# Nanobody mutations at the interface with a TACK group flavodoxin

Target, flavodoxin from the TACK group: MDVLKKLVAFYSLTGNTRFVAEKIAEQLNADLCEVTDKNHKKGKTLFLKGGYASIRQKLTEIEVTKPINDYDLVIVGSPVWAGKIAPAIRTFLATNDFSDKQVAFFVTVGGNKTKKTFENIKKTIEAKPTVKGLAITKPLDNQKETQEQVVEWCRQLKNE

Starting nanobody, numbered sequentially like the target: QVQLQESGGGSVQAGGSLTLSCAASGYTSSRGVSGWFRQAPGKENEGVAAILASGGSTTYADSVKGRFTISRDNAKDTVYLRMNSLKPEDTAIYYCASVFVNPRSLGLAKYWGQGTQVTVSS

Computed backbone of the complex, before any changes:
Amino acid sequence: MDVLKKLVAFYSLTGNTRFVAEKIAEQLNADLCEVTDKNHKKGKTLFLKGGYASIRQKLTEIEVTKPINDYDLVIVGSPVWAGKIAPAIRTFLATNDFSDKQVAFFVTVGGNKTKKTFENIKKTIEAKPTVKGLAITKPLDNQKETQEQVVEWCRQLKNE
Amino acid sequence: QVQLQESGGGSVQAGGSLTLSCAASGYTSSRGVSGWFRQAPGKENEGVAAILASGGSTTYADSVKGRFTISRDNAKDTVYLRMNSLKPEDTAIYYCASVFVNPRSLGLAKYWGQGTQVTVSS
Repeated sequence: MDVLKKLVAFYSLTGNTRFVAEKIAEQLNADLCEVTDKNHKKGKTLFLKGGYASIRQKLTEIEVTKPINDYDLVIVGSPVWAGKIAPAIRTFLATNDFSDKQVAFFVTVGGNKTKKTFENIKKTIEAKPTVKGLAITKPLDNQKETQEQVVEWCRQLKNE
Repeated sequence: QVQLQESGGGSVQAGGSLTLSCAASGYTSSRGVSGWFRQAPGKENEGVAAILASGGSTTYADSVKGRFTISRDNAKDTVYLRMNSLKPEDTAIYYCASVFVNPRSLGLAKYWGQGTQVTVSS
């Protein structure tokens, strides 16, 4: 019997999201996938051949450190800025096929409500998350509390 | 390698309809964002419609919303653009495009078709 292969894919600018991703990966024995934004600029539109941006898919140029193809569970993490996930994660969600995978989401925030953020993520992919999304406030400033939240959330993920 | 082939272009009177097809070959196990773009004479390339990798989420340029519909048939690896109520300003070369994370290069791979002409007469 094969053990489920688990991946934590994340984008992090300030280290807050990376900290949470690493704790989740430790708890679940999951691999890490860093999603990087090659354009540096927030909200920069992906230009297809021909150099235009009018479809309003605000994608950016990304690279990943691992493909999702061989994983059964993909956990996706992003900071939330002005109520929105990072462009790199929006791009990652739009350009990968999650239809045969279990998914779960986490975000790092300054303290605001995140219900609409998780609703918008669900619309980008055709997958129902196995558990309610995890939102963590200022994880680098609250490392012990963050660890406790991660342990409990991962317990719920395993039991579902 | 992925190759995209458009078909279904042609000439039509204003108010008419056309359906464009974009057949993909060389996909392995992943599908990405697929979309239609157009370039009219003397104009920059304009995005027309897109459909996302995992599902039926679609987006449209304001100029075509309500008149054009993008859809996907995953069994045939084909993306469609149904164009109704065509206007002379819809005259353009229409290109199909696909963008996905390539599992070998680990970056975005981008593919374009050769284009198909749509001409709308008054």

All structures and binding outcomes here are model predictions, not experimental measurements.

## The CDRs and the surface around target A94 and T95

Trial 1 combines V33A and S54G, and predicted binding holds at about the starting level. In CDR1, V33 rests against target A94, whereas alanine meets target F47. In CDR2, glycine gives up the serine's contact with target I125 and only grazes D97 and E126. Neither mutation is kept.

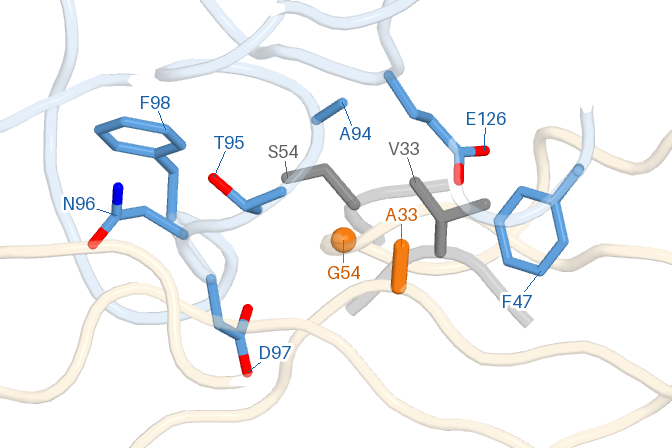
V33A and S54G near target F47, A94, D97 and E126, with old side chains in gray, new ones in orange and target residues in blue. These views use one predicted model apiece and draw its polar contacts as dashes; only those that persist from model to model count as bonds in the text.

Trial 2 introduces V101M in CDR3, and predicted binding moves upward. Both residues touch target N96 and form a backbone hydrogen bond with target T95, but methionine also reaches I62 and V64. This added hydrophobic packing probably outweighs the contacts that binder A53 loses as the pose shifts. The variant becomes the best design so far.

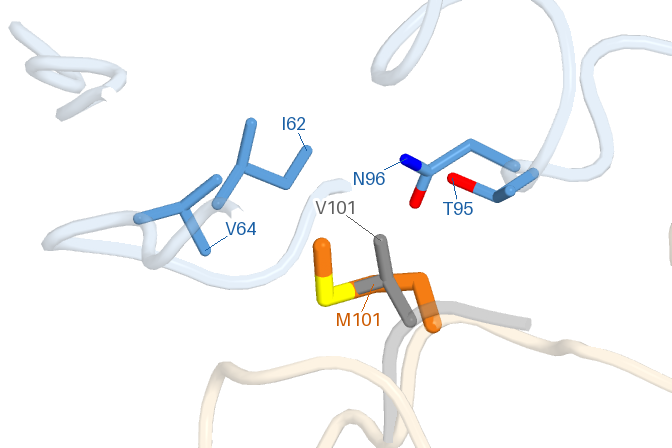
V101M with target I62, V64, T95 and N96.

In trial 3, G32A with L106N is predicted to be strongly unfavorable for binding. Binder G32 skims target A94, while alanine finds no stable contact. In CDR3, asparagine preserves the leucine's packing and backbone hydrogen bond with target V64 but loses K66 and P67. Either mutation could be responsible, and both are discarded.

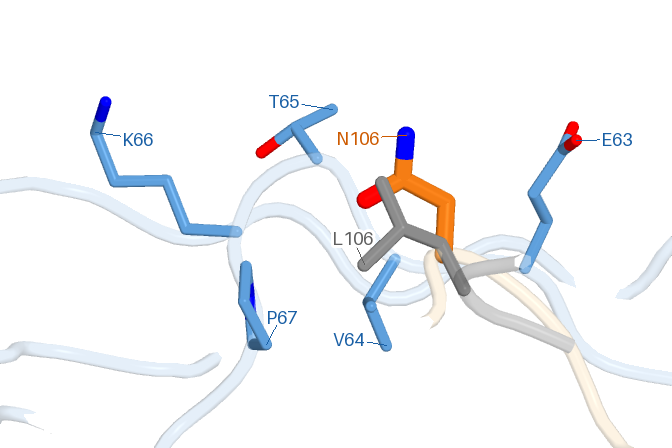
L106N beside target residues E63 to P67.

With S98W in trial 4, predicted binding is essentially unchanged. This CDR3 serine lies at the margin of target F47, and tryptophan makes no consistent contact, so its extra surface appears to go unused. Serine stays.

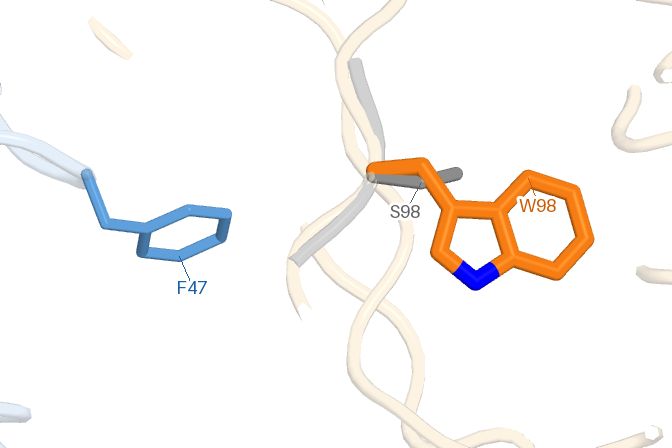
S98W and target F47.

Trial 5 places G55W in CDR2, and the predicted trend in binding is upward. Glycine only brushes target E126, whereas tryptophan lies against L93, F98 and I125 and hydrogen bonds to the L93 backbone. Binder S54 also gains hydrogen bonds to the backbone of target N96 and F98. The indole ring seems to suit a hydrophobic patch with an accessible backbone carbonyl. The best design so far now carries V101M and G55W.

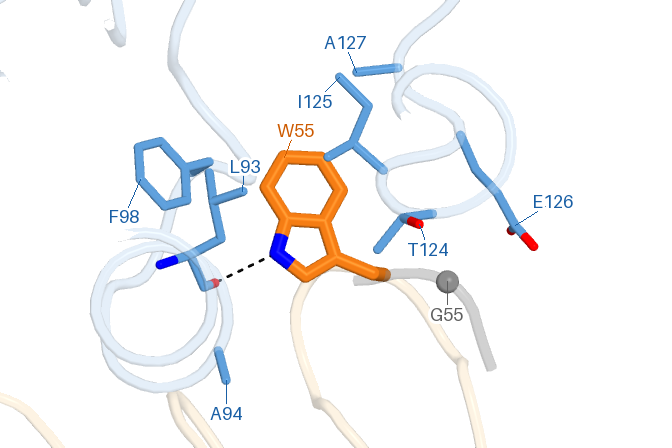
G55W among target L93, F98, I125 and E126.

In trial 6, V99T has a neutral effect on predicted binding. The CDR3 valine contacts target L46 and F47, and the similarly shaped threonine contacts Y52 instead. The exchange appears roughly even, and valine is retained.

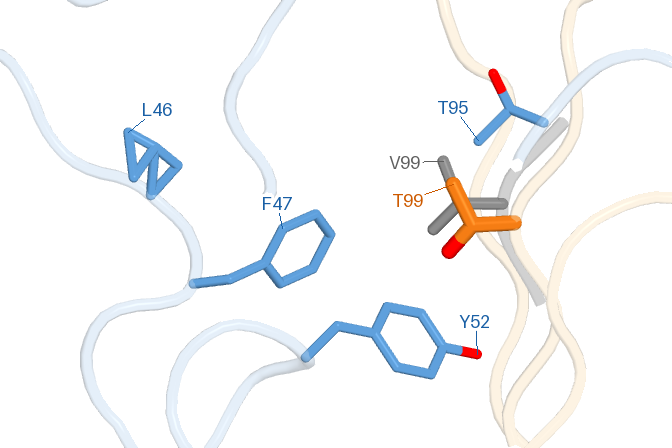
V99T with target L46, F47 and Y52.

## Target strand I62 to V64 and its surroundings

Predicted binding worsens sharply in trial 7, with A50L and L108F. In CDR2, leucine reaches target Q57 where alanine has no regular partner. In CDR3, phenylalanine keeps target T95 but trades I62 for E61 and T91. Binder W55 also loses its hydrogen bond to target L93 and its packing on F98. The added bulk may unseat the nanobody, though the two mutations cannot be separated. Neither is kept.

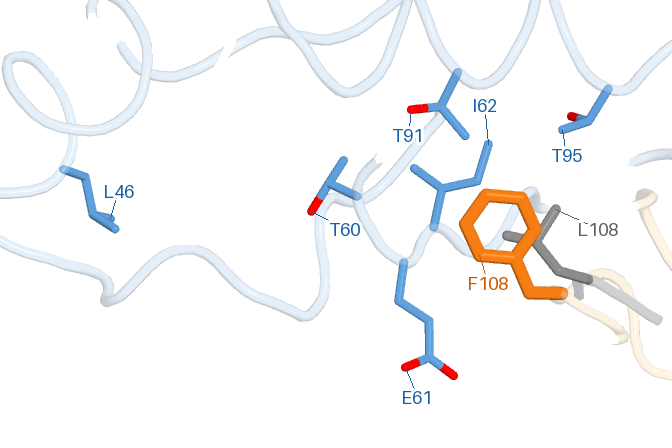
L108F with target E61, I62, T91 and T95.

Trial 8 tests G32D alone, and predicted binding falls steeply. Glycine sits at the edge of target A94 and T95, but the aspartate variant yields no reliable pose, so its contacts cannot be read. There may be too little room for a side chain, particularly a charged one. Glycine remains.

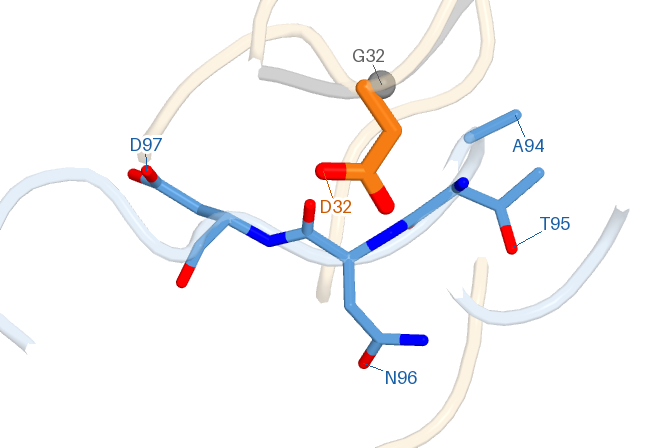
G32D laid onto the earlier design's pose, beside target A94, T95, N96 and D97.

In trial 9, L106E is highly unfavorable for predicted binding and is dropped. The backbone hydrogen bond with target V64 survives, but the leucine's packing against V64, K66 and P67 disappears. Glutamate forms no salt bridge with K66, which suggests that this site rewards nonpolar contact rather than a complementary charge.

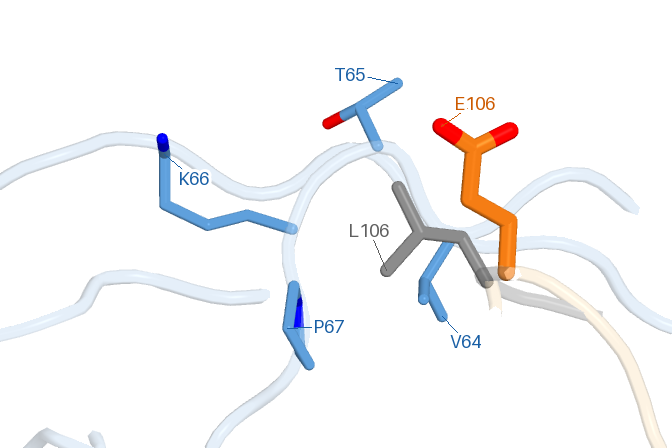
L106E with target V64, T65, K66 and P67.

With S57T and L106V in trial 10, binding is expected to worsen. In CDR2, threonine adds a hydrogen bond to target E126 where serine has no lasting contact. Valine keeps target V64 and P67 but touches E63 in place of K66. Binder S54 and W55 also lose hydrogen bonds to the target backbone. The decline cannot be assigned to either mutation, and both are set aside.

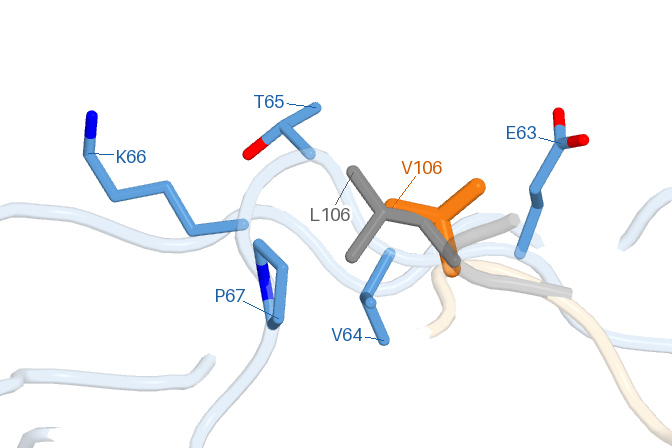
L106V alongside target residues E63 to P67.

Trial 11 makes L108K, and predicted binding turns sharply downward. Leucine rests on target I62 and T95, while the lysine variant has no dependable pose. A charge is probably hard to accommodate on this largely nonpolar surface, even with target E61 nearby. Leucine is retained.

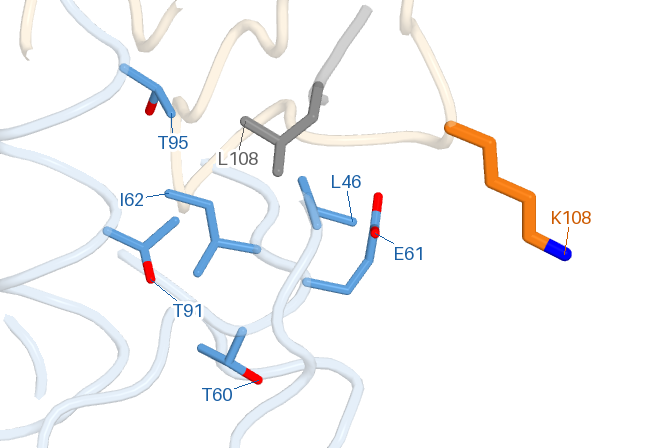
L108K laid onto the earlier design's pose, near target E61, I62 and T95.

In trial 12, the effect of L106I on predicted binding is unfavorable. Isoleucine keeps the backbone hydrogen bond and the contacts with target V64 and P67 but misses K66, and a new salt bridge from binder R104 to target D70 does not compensate. Because the isomers are similarly hydrophobic, shape probably matters as well: every replacement tried here loses the K66 contact. Leucine stays.

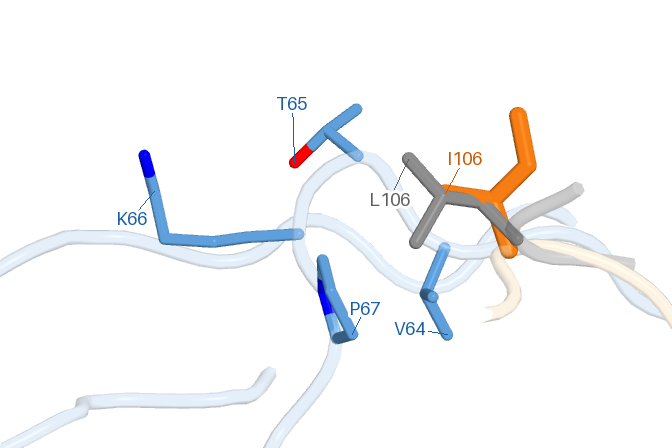
L106I with target V64, T65, K66 and P67.

## CDR1 and its neighbors

Predicted binding holds with R31L in trial 13. Arginine lies against target D97, and leucine has no steady partner, so that contact seems to contribute little. The mutation is not carried forward.

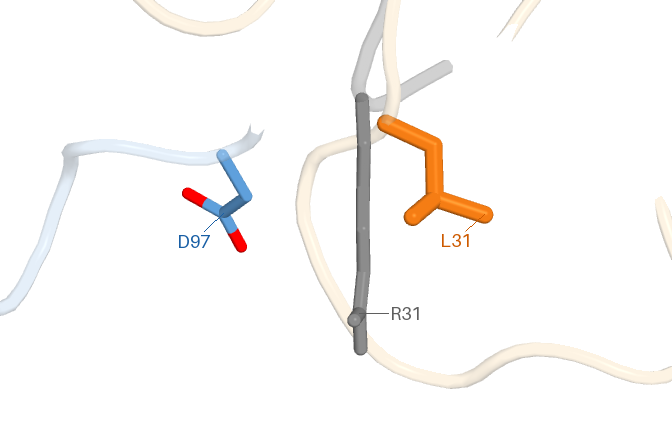
R31L and target D97.

Trial 14 introduces G32F, and predicted binding declines. Phenylalanine makes no persistent contact in place of the glycine's light touch on target A94 and T95. Binder V33 gains contact with T95, but binder W55 loses its hydrogen bond to target L93. As with the other replacements at position 32, a side chain may disturb the way the loop sits. Glycine is kept.

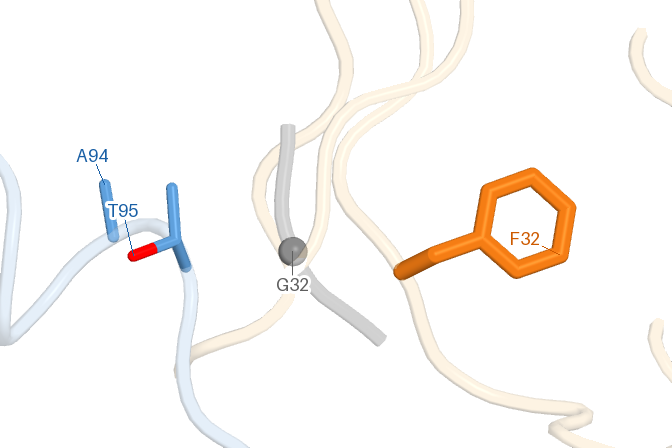
G32F beside target A94 and T95.

In trial 15, G35I with L52I is predicted to be favorable for binding. At CDR1 position 35, isoleucine lightly touches target L48 and I55, where glycine has no stable contact. At CDR2 position 52, both residues rest on target A94. The clearest gains lie in the framework: binder F37 meets target L48, binder Y95 meets K49, and binder N45 hydrogen bonds to the K49 backbone. A closer fit to this target loop may explain the result, but neither mutation can be credited alone. Both join the best design so far.

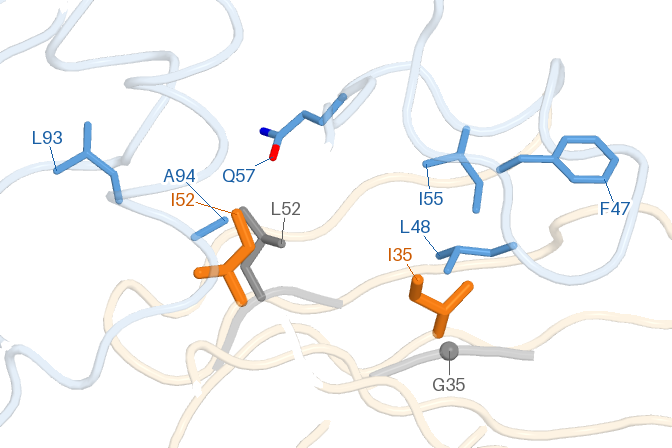
G35I and L52I with target F47, L48, I55 and A94.

With V33I and P103T in trial 16, predicted binding stays about level. Isoleucine replaces the valine's packing on target A94 with a backbone hydrogen bond to the same residue. In CDR3, threonine settles against target P67, which proline barely reaches, while binder K110 loses contact with target L46. The changes may offset one another, and neither is adopted.

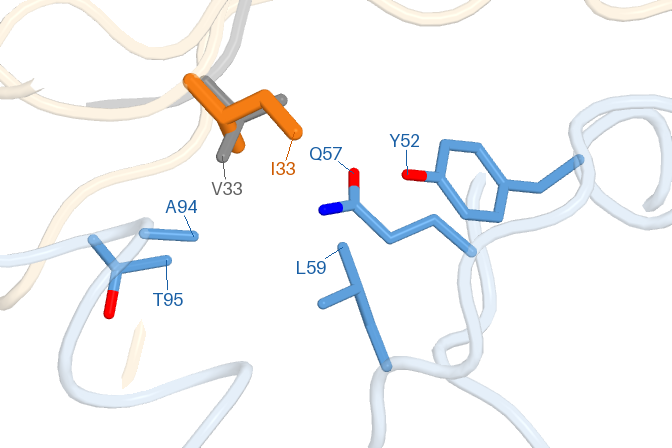
V33I near target Y52, A94 and T95.

## The interface as a whole

The best design overall comes from trial 15 and carries G35I, L52I, G55W and V101M. Its modelled interface is confident, and it is predicted to bind far better than the starting nanobody.

Final sequence: QVQLQESGGGSVQAGGSLTLSCAASGYTSSRGVSIWFRQAPGKENEGVAAIIASWGSTTYADSVKGRFTISRDNAKDTVYLRMNSLKPEDTAIYYCASVFMNPRSLGLAKYWGQGTQVTVSS

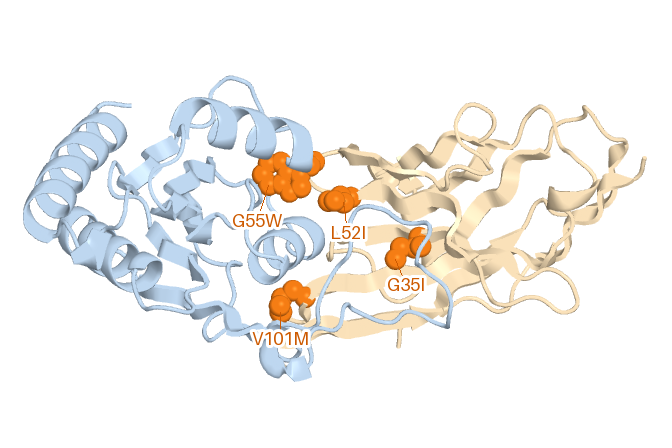
The final complex, with the target in pale blue, the binder in pale orange and side chains that differ from the start as orange spheres.

The predictions favor hydrophobic side chains of particular shapes, supported by hydrogen bonds to the target backbone. Binder position 55 suits tryptophan, which covers target L93, F98, V103 and I125 and bonds to L93, while binder S54 bonds to target N96 and F98. Position 101 suits methionine, long enough to reach target I62 and V64. Leucine is preferred at 106, against target V64, K66 and P67, and at 108, against L46, I62 and T95. The isoleucines at 35 and 52 are favored as a pair, accompanied by framework contacts with target L48 and K49.

Binder positions 31, 33, 98, 99 and 103 appear tolerant of the changes tried. The predictions argue against replacing binder G32, placing a charge at 106 or 108, exchanging L106 for a beta-branched residue, or enlarging positions 50 and 108 together.